How can a small protein grip a surface that mixes grease with charge? The site on gliding motility lipoprotein GldH, from Salinivirgaceae, is a patch of strands and loops where hydrophobic side chains lie beside arginines. A binder must cover the former without stranding the latter. All structures and outcomes here come from computation, not experiment.

Target: MKNVSLLLFVMLFAFFGCDRNSVLDQYSSMSKEQWHMDSLKHFQFNIDDSLAIYSMYLNIRNTGEYGYSNLIIFADTDLPGEQHIRDTINCILADDKGEWLGSGFGSIWTNKIPYKTRVRFPRTGKYELTLQHGMREEELEGITDIGVRIEKLN

Starting 88-residue minibinder: QKRRPKLLIDPEILKKIAKEFSKKYGFLEGEAEKMVDLGLGIFMFSQNRDLAYEVVSEKFGRKDETFKRFFDELWDAFEELEEEEEEQ

Predicted complex (target, then binder):
Amino acid sequence: MKNVSLLLFVMLFAFFGCDRNSVLDQYSSMSKEQWHMDSLKHFQFNIDDSLAIYSMYLNIRNTGEYGYSNLIIFADTDLPGEQHIRDTINCILADDKGEWLGSGFGSIWTNKIPYKTRVRFPRTGKYELTLQHGMREEELEGITDIGVRIEKLN
Amino acid sequence: QKRRPKLLIDPEILKKIAKEFSKKYGFLEGEAEKMVDLGLGIFMFSQNRDLAYEVVSEKFGRKDETFKRFFDELWDAFEELEEEEEEQ
Repeated sequence: MKNVSLLLFVMLFAFFGCDRNSVLDQYSSMSKEQWHMDSLKHFQFNIDDSLAIYSMYLNIRNTGEYGYSNLIIFADTDLPGEQHIRDTINCILADDKGEWLGSGFGSIWTNKIPYKTRVRFPRTGKYELTLQHGMREEELEGITDIGVRIEKLN
Repeated sequence: QKRRPKLLIDPEILKKIAKEFSKKYGFLEGEAEKMVDLGLGIFMFSQNRDLAYEVVSEKFGRKDETFKRFFDELWDAFEELEEEEEEQ
């Protein structure tokens, strides 16, 4: 069946081509599932088109040992032109019954948190996004990874 | 988790805003639409008025007092629309 083989081949290309609009999709892993408040996580990316529309997401991976329903993130963005923006994001990781909201695999849950959706970047050039946890503990346990996804919307 | 402002995404509301400012400040409607669209995208990225004015001013080559007044009124309109969405 030639058409069945072609269909499977097309489906494979469609699957692998889904992420062509990704500007950034990276994780930073925590040593021993511990995130110290002074351990800043840096993400660099380039914006080639300041007239395009983008969406930005924070990806958070936690174990069942994480002790809170939320995670406070300080997000610092260094922009072209020596400008700086600081935001605070309250990321909800569990519902009010304590059940994890993220996608589970093994003993890890992943939450994709909208940060800025359908926005324009003010300038083209190189950006740096730096993430720091804002919880009351210095050493935060049960977070395995923090990631940033930025996608270009057409 | 924040609710997305519906009024700021509505293309018809943005066209109405652009038309009103086009008439008030004497821009061509197409130029006003570009100014509003760029301004909104930066507003959604960061509610930093000074950064947004700098970018929009540079893009359209205007630094005069009339353009600053237009921009401040536009920015105030964005803030009002966002406040109305949050109250509803």

Mutations are always in the binder. Each mutant is built from and compared with the reference, the best design so far.

Binder Arg4 hydrogen-bonds to target Thr117, and Leu38, in helix 2, grazes target Ser50, Leu51 and Arg120. Would R4F+L38F bind better or worse?

Prediction: Neither, so the reference stays. Phe4 rests on Thr117, Phe38 on Leu51 and Arg120, and binder Ile42 reaches Arg120. Binder Asp37 loses its hydrogen bond to that arginine involving the backbone, so gains and losses may cancel.

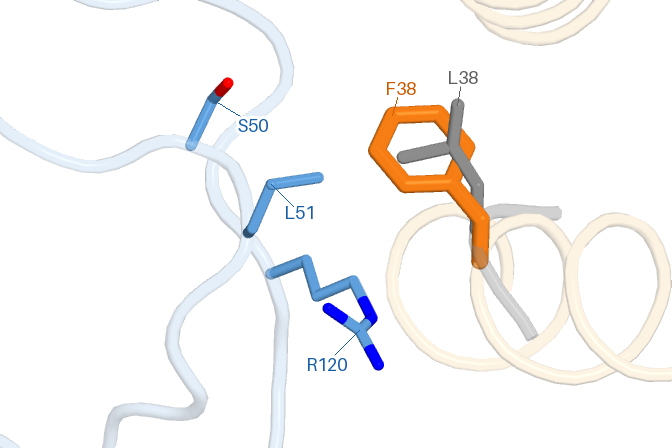
L38F beside target Ser50, Leu51 and Arg120, with the old side chain gray, the new one orange and target residues blue. The close-ups each come from a single predicted structure, whose polar contacts are dashed; some don't hold up in repeat predictions, and the text doesn't count them.

Binder Asp37, in helix 2, holds target Arg120 through a salt bridge and a backbone hydrogen bond. What is the verdict on D37N?

Prediction: Detrimental. Asn37 only brushes Arg120. Asparagine keeps the shape but lacks the charge, which suggests that the ion pair matters.

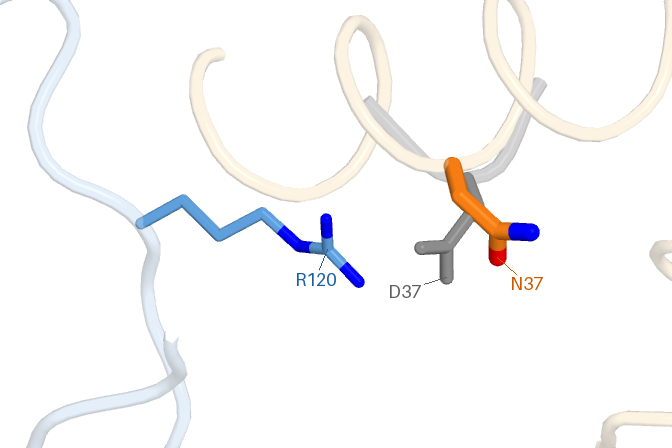
D37N beside target Arg120.

In the binder's opening loop, Arg4 bonds to target Thr117, while Ile9 has no lasting contact. Does R4Y+I9N favor or disfavor binding?

Prediction: It does neither. Tyr4 skims target Thr117 and Arg118, and Asn9 skims Arg118. The Arg4 hydrogen bond appears dispensable.

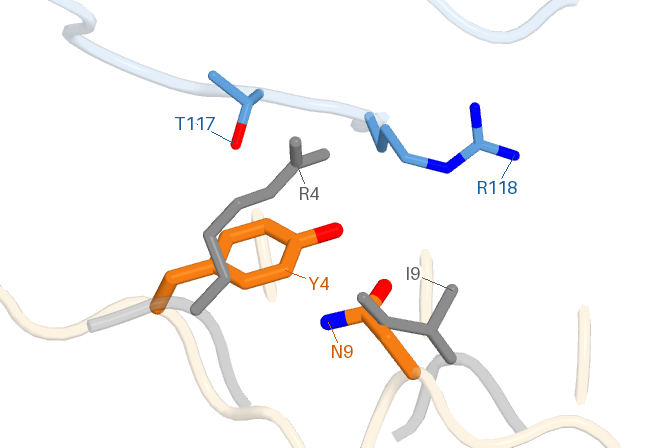
R4Y+I9N near target Thr117 and Arg118.

Binder Glu58, in helix 3, forms a salt bridge with target Arg123, and Ile9 lies free. Is I9T+E58N tighter or looser than the reference?

Prediction: Neither; affinity is about the same. Both new residues stay clear of the target, while binder Lys59 settles against target Leu51. Binder Glu54 also pairs with Arg123, perhaps making Glu58 redundant.

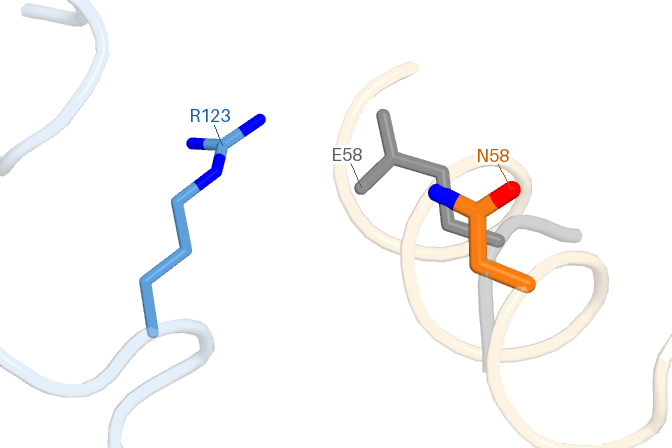
E58N near target Arg123.

What would R4D+I9K do to engagement, given that binder Arg4 bonds to target Thr117 and Ile9 has no steady partner?

Prediction: Probably no change. Asp4 hardly meets Thr117, and Lys9 lies against target Arg118. These loop positions seem to tolerate very different chemistry.

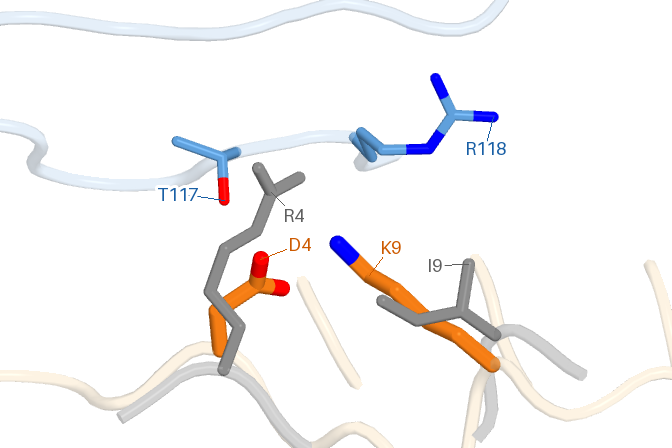
R4D+I9K near target Thr117 and Arg118.

Binder Phe45, in helix 2, nestles among target Leu79, Ile85, Lys116, Val119, Phe121 and Pro122, with a backbone hydrogen bond to Lys116. Would F45H bind better or worse?

Prediction: Far worse. No reliable bound structure emerges. Histidine is smaller and more polar, probably a poor match for this largely hydrophobic pocket.

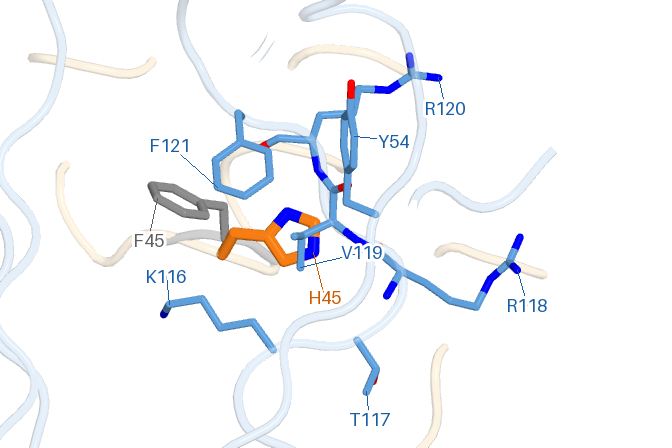
F45H overlaid on the reference pose, beside target Lys116, Val119 and Phe121.

Binder Ser46, in the loop after helix 2, touches target Ile85. What is the verdict on S46I?

Prediction: Strongly beneficial, and this mutant becomes the reference. Ile46 also meets Ile85, plausibly burying more nonpolar surface. The binder shifts, losing the Glu54 salt bridge to target Arg123. Its Lys6 and Leu7 gain backbone hydrogen bonds to target Arg120 and Arg118, respectively, and Lys6 reaches target Asn154.

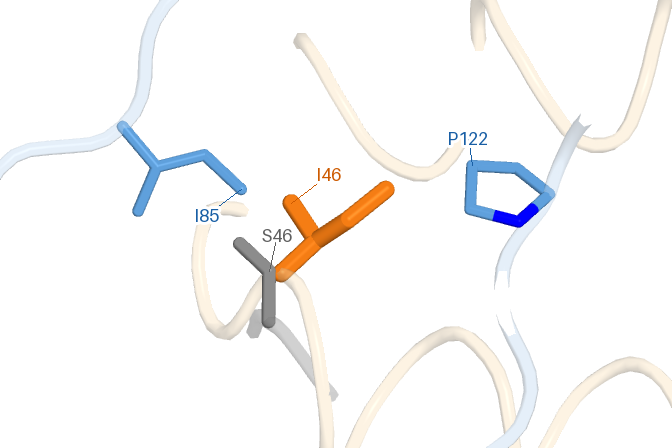
S46I beside target Ile85 and Pro122.

Binder Gly41, in helix 2, bonds backbone to backbone with target Arg120, and binder Leu51, in helix 3, leans on target Gln83. Does G41S+L51Y favor or disfavor binding?

Prediction: It strongly disfavors binding. The complex cannot be modelled with confidence. Either larger side chain could crowd the interface, and this pair cannot separate them.

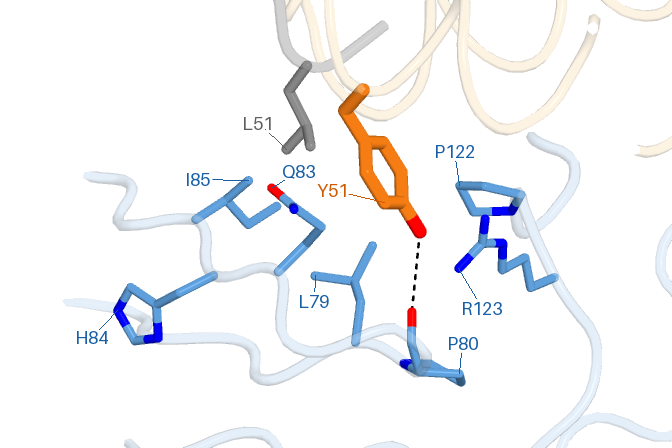
L51Y near target Pro80, Gln83, Pro122 and Arg123.

Binder Lys6 contacts target Arg120 and Asn154, while Met44, in helix 2, covers target Val119. Is K6L+M44V tighter or looser?

Prediction: Much looser, with no dependable pose. Short, branched valine may miss Val119 or strain the helix, but losing the lysine could matter too.

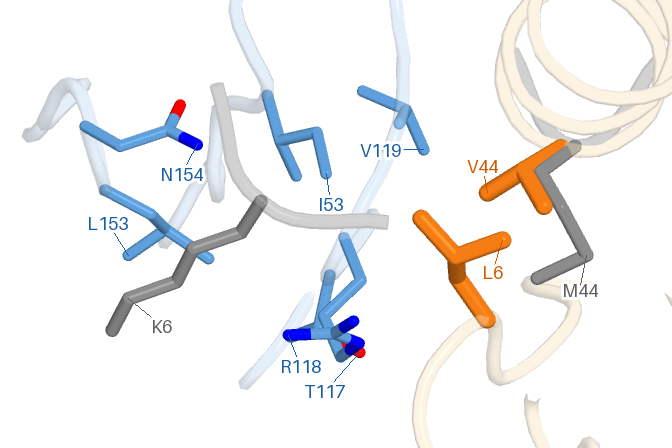
K6L+M44V overlaid on the reference pose, near target Val119 and Asn154.

What would G41S alone do to engagement, at the point where the binder's backbone bonds to that of target Arg120?

Prediction: Probably much weaker engagement. No convincing complex forms, so serine alone could explain the G41S+L51Y result. The backbones likely approach too closely to admit a side chain.

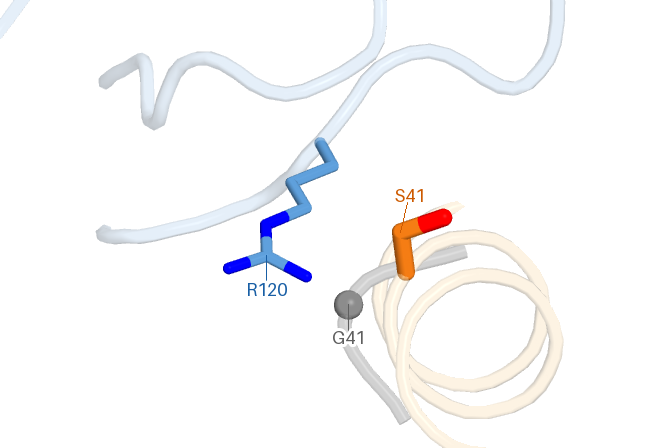
G41S beside target Arg120.

In the current reference, the pocket around binder Phe45 also includes target Met56 and Tyr127. Would F45I bind better or worse?

Prediction: Far worse, leaving the binding mode uncertain. Isoleucine is hydrophobic, yet fares poorly, as histidine does. The pocket seems to need the size and flat shape of the phenyl ring.

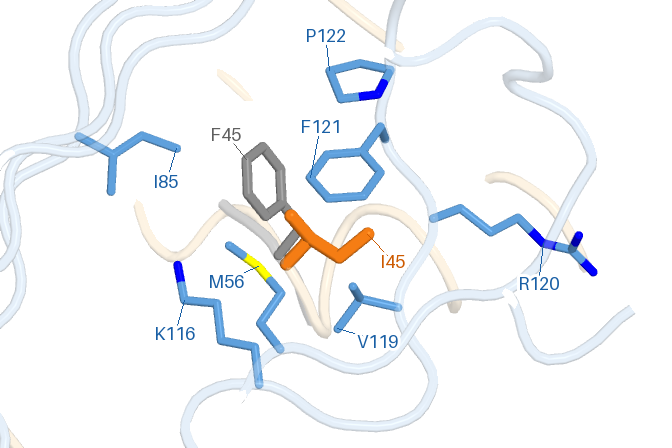
F45I overlaid on the reference pose, among target Met56, Ile85, Val119, Phe121 and Pro122.

Binder Arg3, in the opening loop, has no steady contact, and binder Leu51 rests on target Gln83. What is the verdict on R3K+L51Y?

Prediction: Strongly detrimental. Lys3 stays free. Tyr51 bonds to the backbone of target Pro80 and lies against Gln83, Pro122 and Arg123. The binder moves, bringing its Glu54 and Val55 onto Arg123 but losing the Lys6 and Leu7 contacts, which may outweigh the gains.

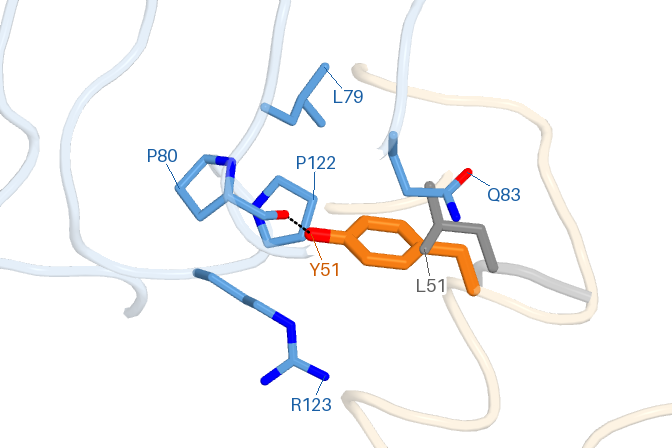
L51Y near target Pro80, Gln83 and Arg123, with the old binder overlaid on the new pose.

Binder Leu8, in the opening loop, touches target Ile53 and Arg118, with a backbone hydrogen bond to the latter. Binder Asp37 pairs with target Arg120. Does L8E+D37E favor or disfavor binding?

Prediction: It strongly disfavors binding. Glu8 forms a salt bridge with Arg118, and Glu37 keeps the one with Arg120. However, the Ile53 contact disappears, along with those of binder Lys6 and Leu7. An extra ion pair apparently cannot repay that loss, though neither mutation is isolated.

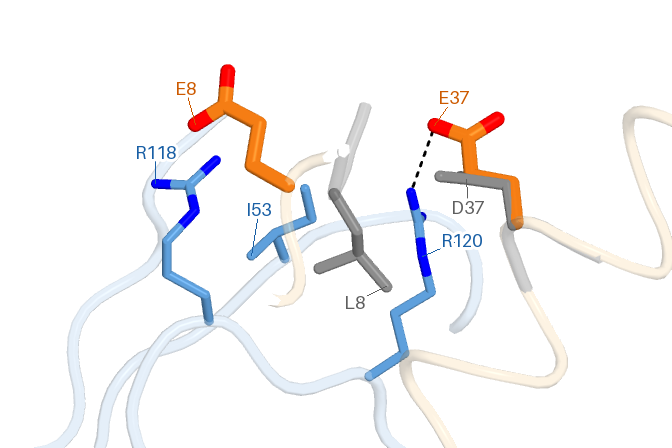
L8E+D37E near target Ile53, Arg118 and Arg120.

Binder Arg3 still lies free, and binder Leu51 still touches target Gln83. Is R3N+L51Y tighter or looser?

Prediction: Tighter, and this mutant becomes the reference. Tyr51 lies against target Gln83 and Pro122 and hydrogen-bonds to Arg123 and the Pro80 backbone. Asn3 grazes target Thr88, Ile89 and Tyr115. The pose changes, and the Lys6 and Leu7 contacts again go, but now binder Gln1 meets target Ile85 and bonds backbone to backbone with Arg86, while binder Pro5 meets target Pro114. Only position 3 differs from R3K+L51Y, so asparagine may let the loop find this alternative grip.

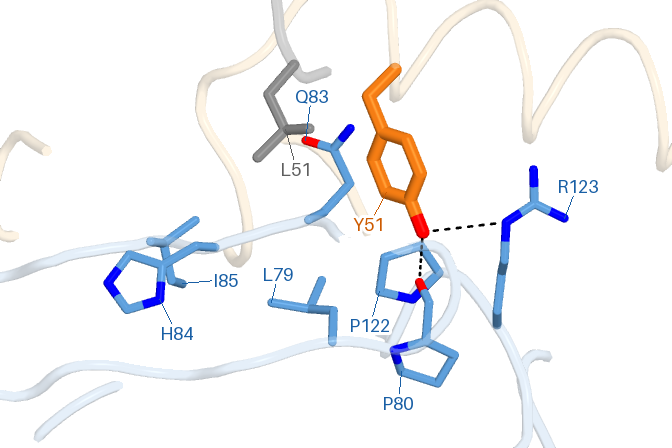
L51Y among target Pro80, Gln83, Pro122 and Arg123.

Binder Gly41 keeps its backbone bond to target Arg120 in this reference. What would G41S do to engagement here?

Prediction: Probably much weaker engagement. Again there is no trustworthy pose, consistent with a lack of room for serine.

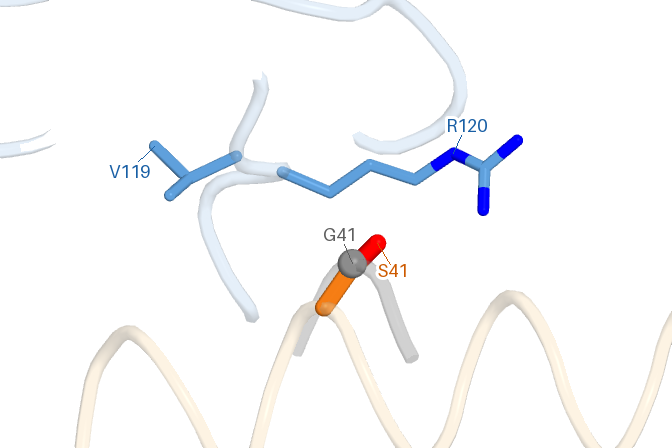
G41S beside target Val119 and Arg120.

Binder Leu38 skims target Ser50, Leu51 and Arg120, while binder Tyr51 spans target Pro80, Gln83, Pro122 and Arg123. Would L38I+Y51R bind better or worse?

Prediction: Far worse. Ile38 rests on target Leu51, and Arg51 turns to target Ile85 and the His84 backbone. The binder shifts, its Lys59 bonding to the backbone of target Pro122 while its Gln1 and Pro5 let go. Arginine may be repelled by Arg123, although L38I could contribute.

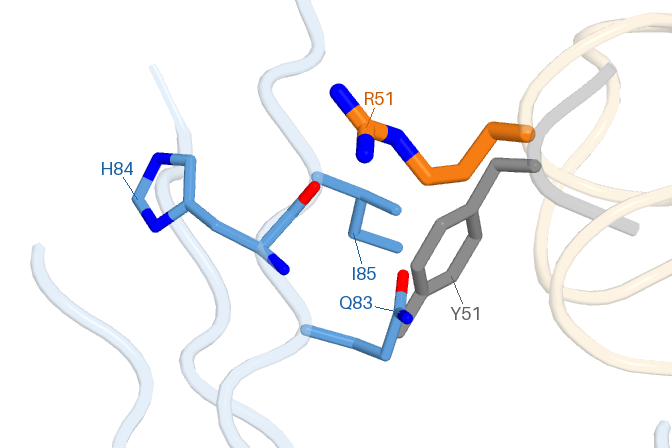
Y51R near target Gln83, His84 and Ile85, with the old binder overlaid on the new pose.

What is the verdict on Y51H alone, replacing the binder tyrosine that bonds to target Pro80 and Arg123?

Prediction: Strongly detrimental. His51 only brushes target His84. The binder repositions, its Leu8 meeting target Arg118 and its Leu38 meeting target Leu51 and Arg120, while its Gln1 and Pro5 lose their hold. Histidine is probably too short to replace tyrosine's ring and hydroxyl.

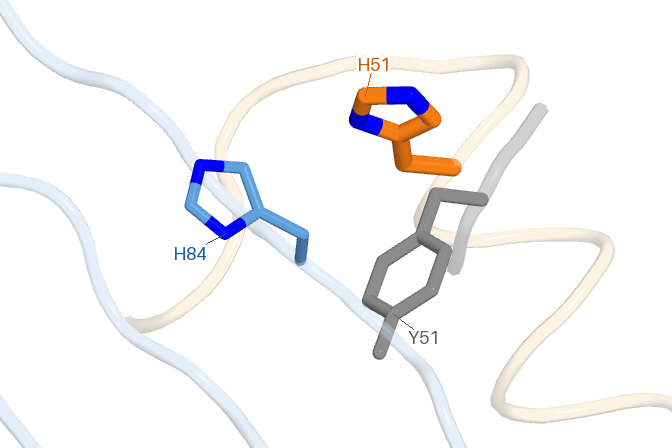
Y51H near target His84, with the old binder overlaid on the new pose.

The best design overall carries R3N+S46I+L51Y. It is predicted to bind far better than the start, with a confidently modelled interface.

Final sequence: QKNRPKLLIDPEILKKIAKEFSKKYGFLEGEAEKMVDLGLGIFMFIQNRDYAYEVVSEKFGRKDETFKRFFDELWDAFEELEEEEEEQ

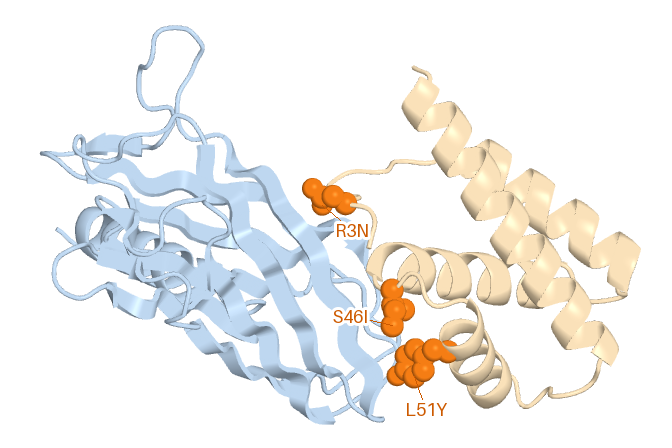
The final complex, with the target pale blue, the binder pale orange and the side chains that differ from the start as orange spheres.

For this target, the predictions favor a close-fitting hydrophobic center: binder Phe45 in the pocket around target Val119 and Phe121, Ile46 against target Ile85, and Gly41 letting the backbones meet at target Arg120. Binder Met44, on Val119, is worth keeping, though it is never changed alone. At the edges they favor the negative charge of binder Asp37 beside Arg120, and Tyr51 reaching target Pro80 and Arg123, provided it comes with Asn3 rather than Lys3. Binder positions 4, 9 and 58 look permissive in the starting design.

The predictions argue against serine at binder position 41, smaller residues at 45, neutralizing Asp37, and replacing Tyr51 with histidine or, less certainly, arginine. They also caution against freeing the opening loop from the target without giving it another hold.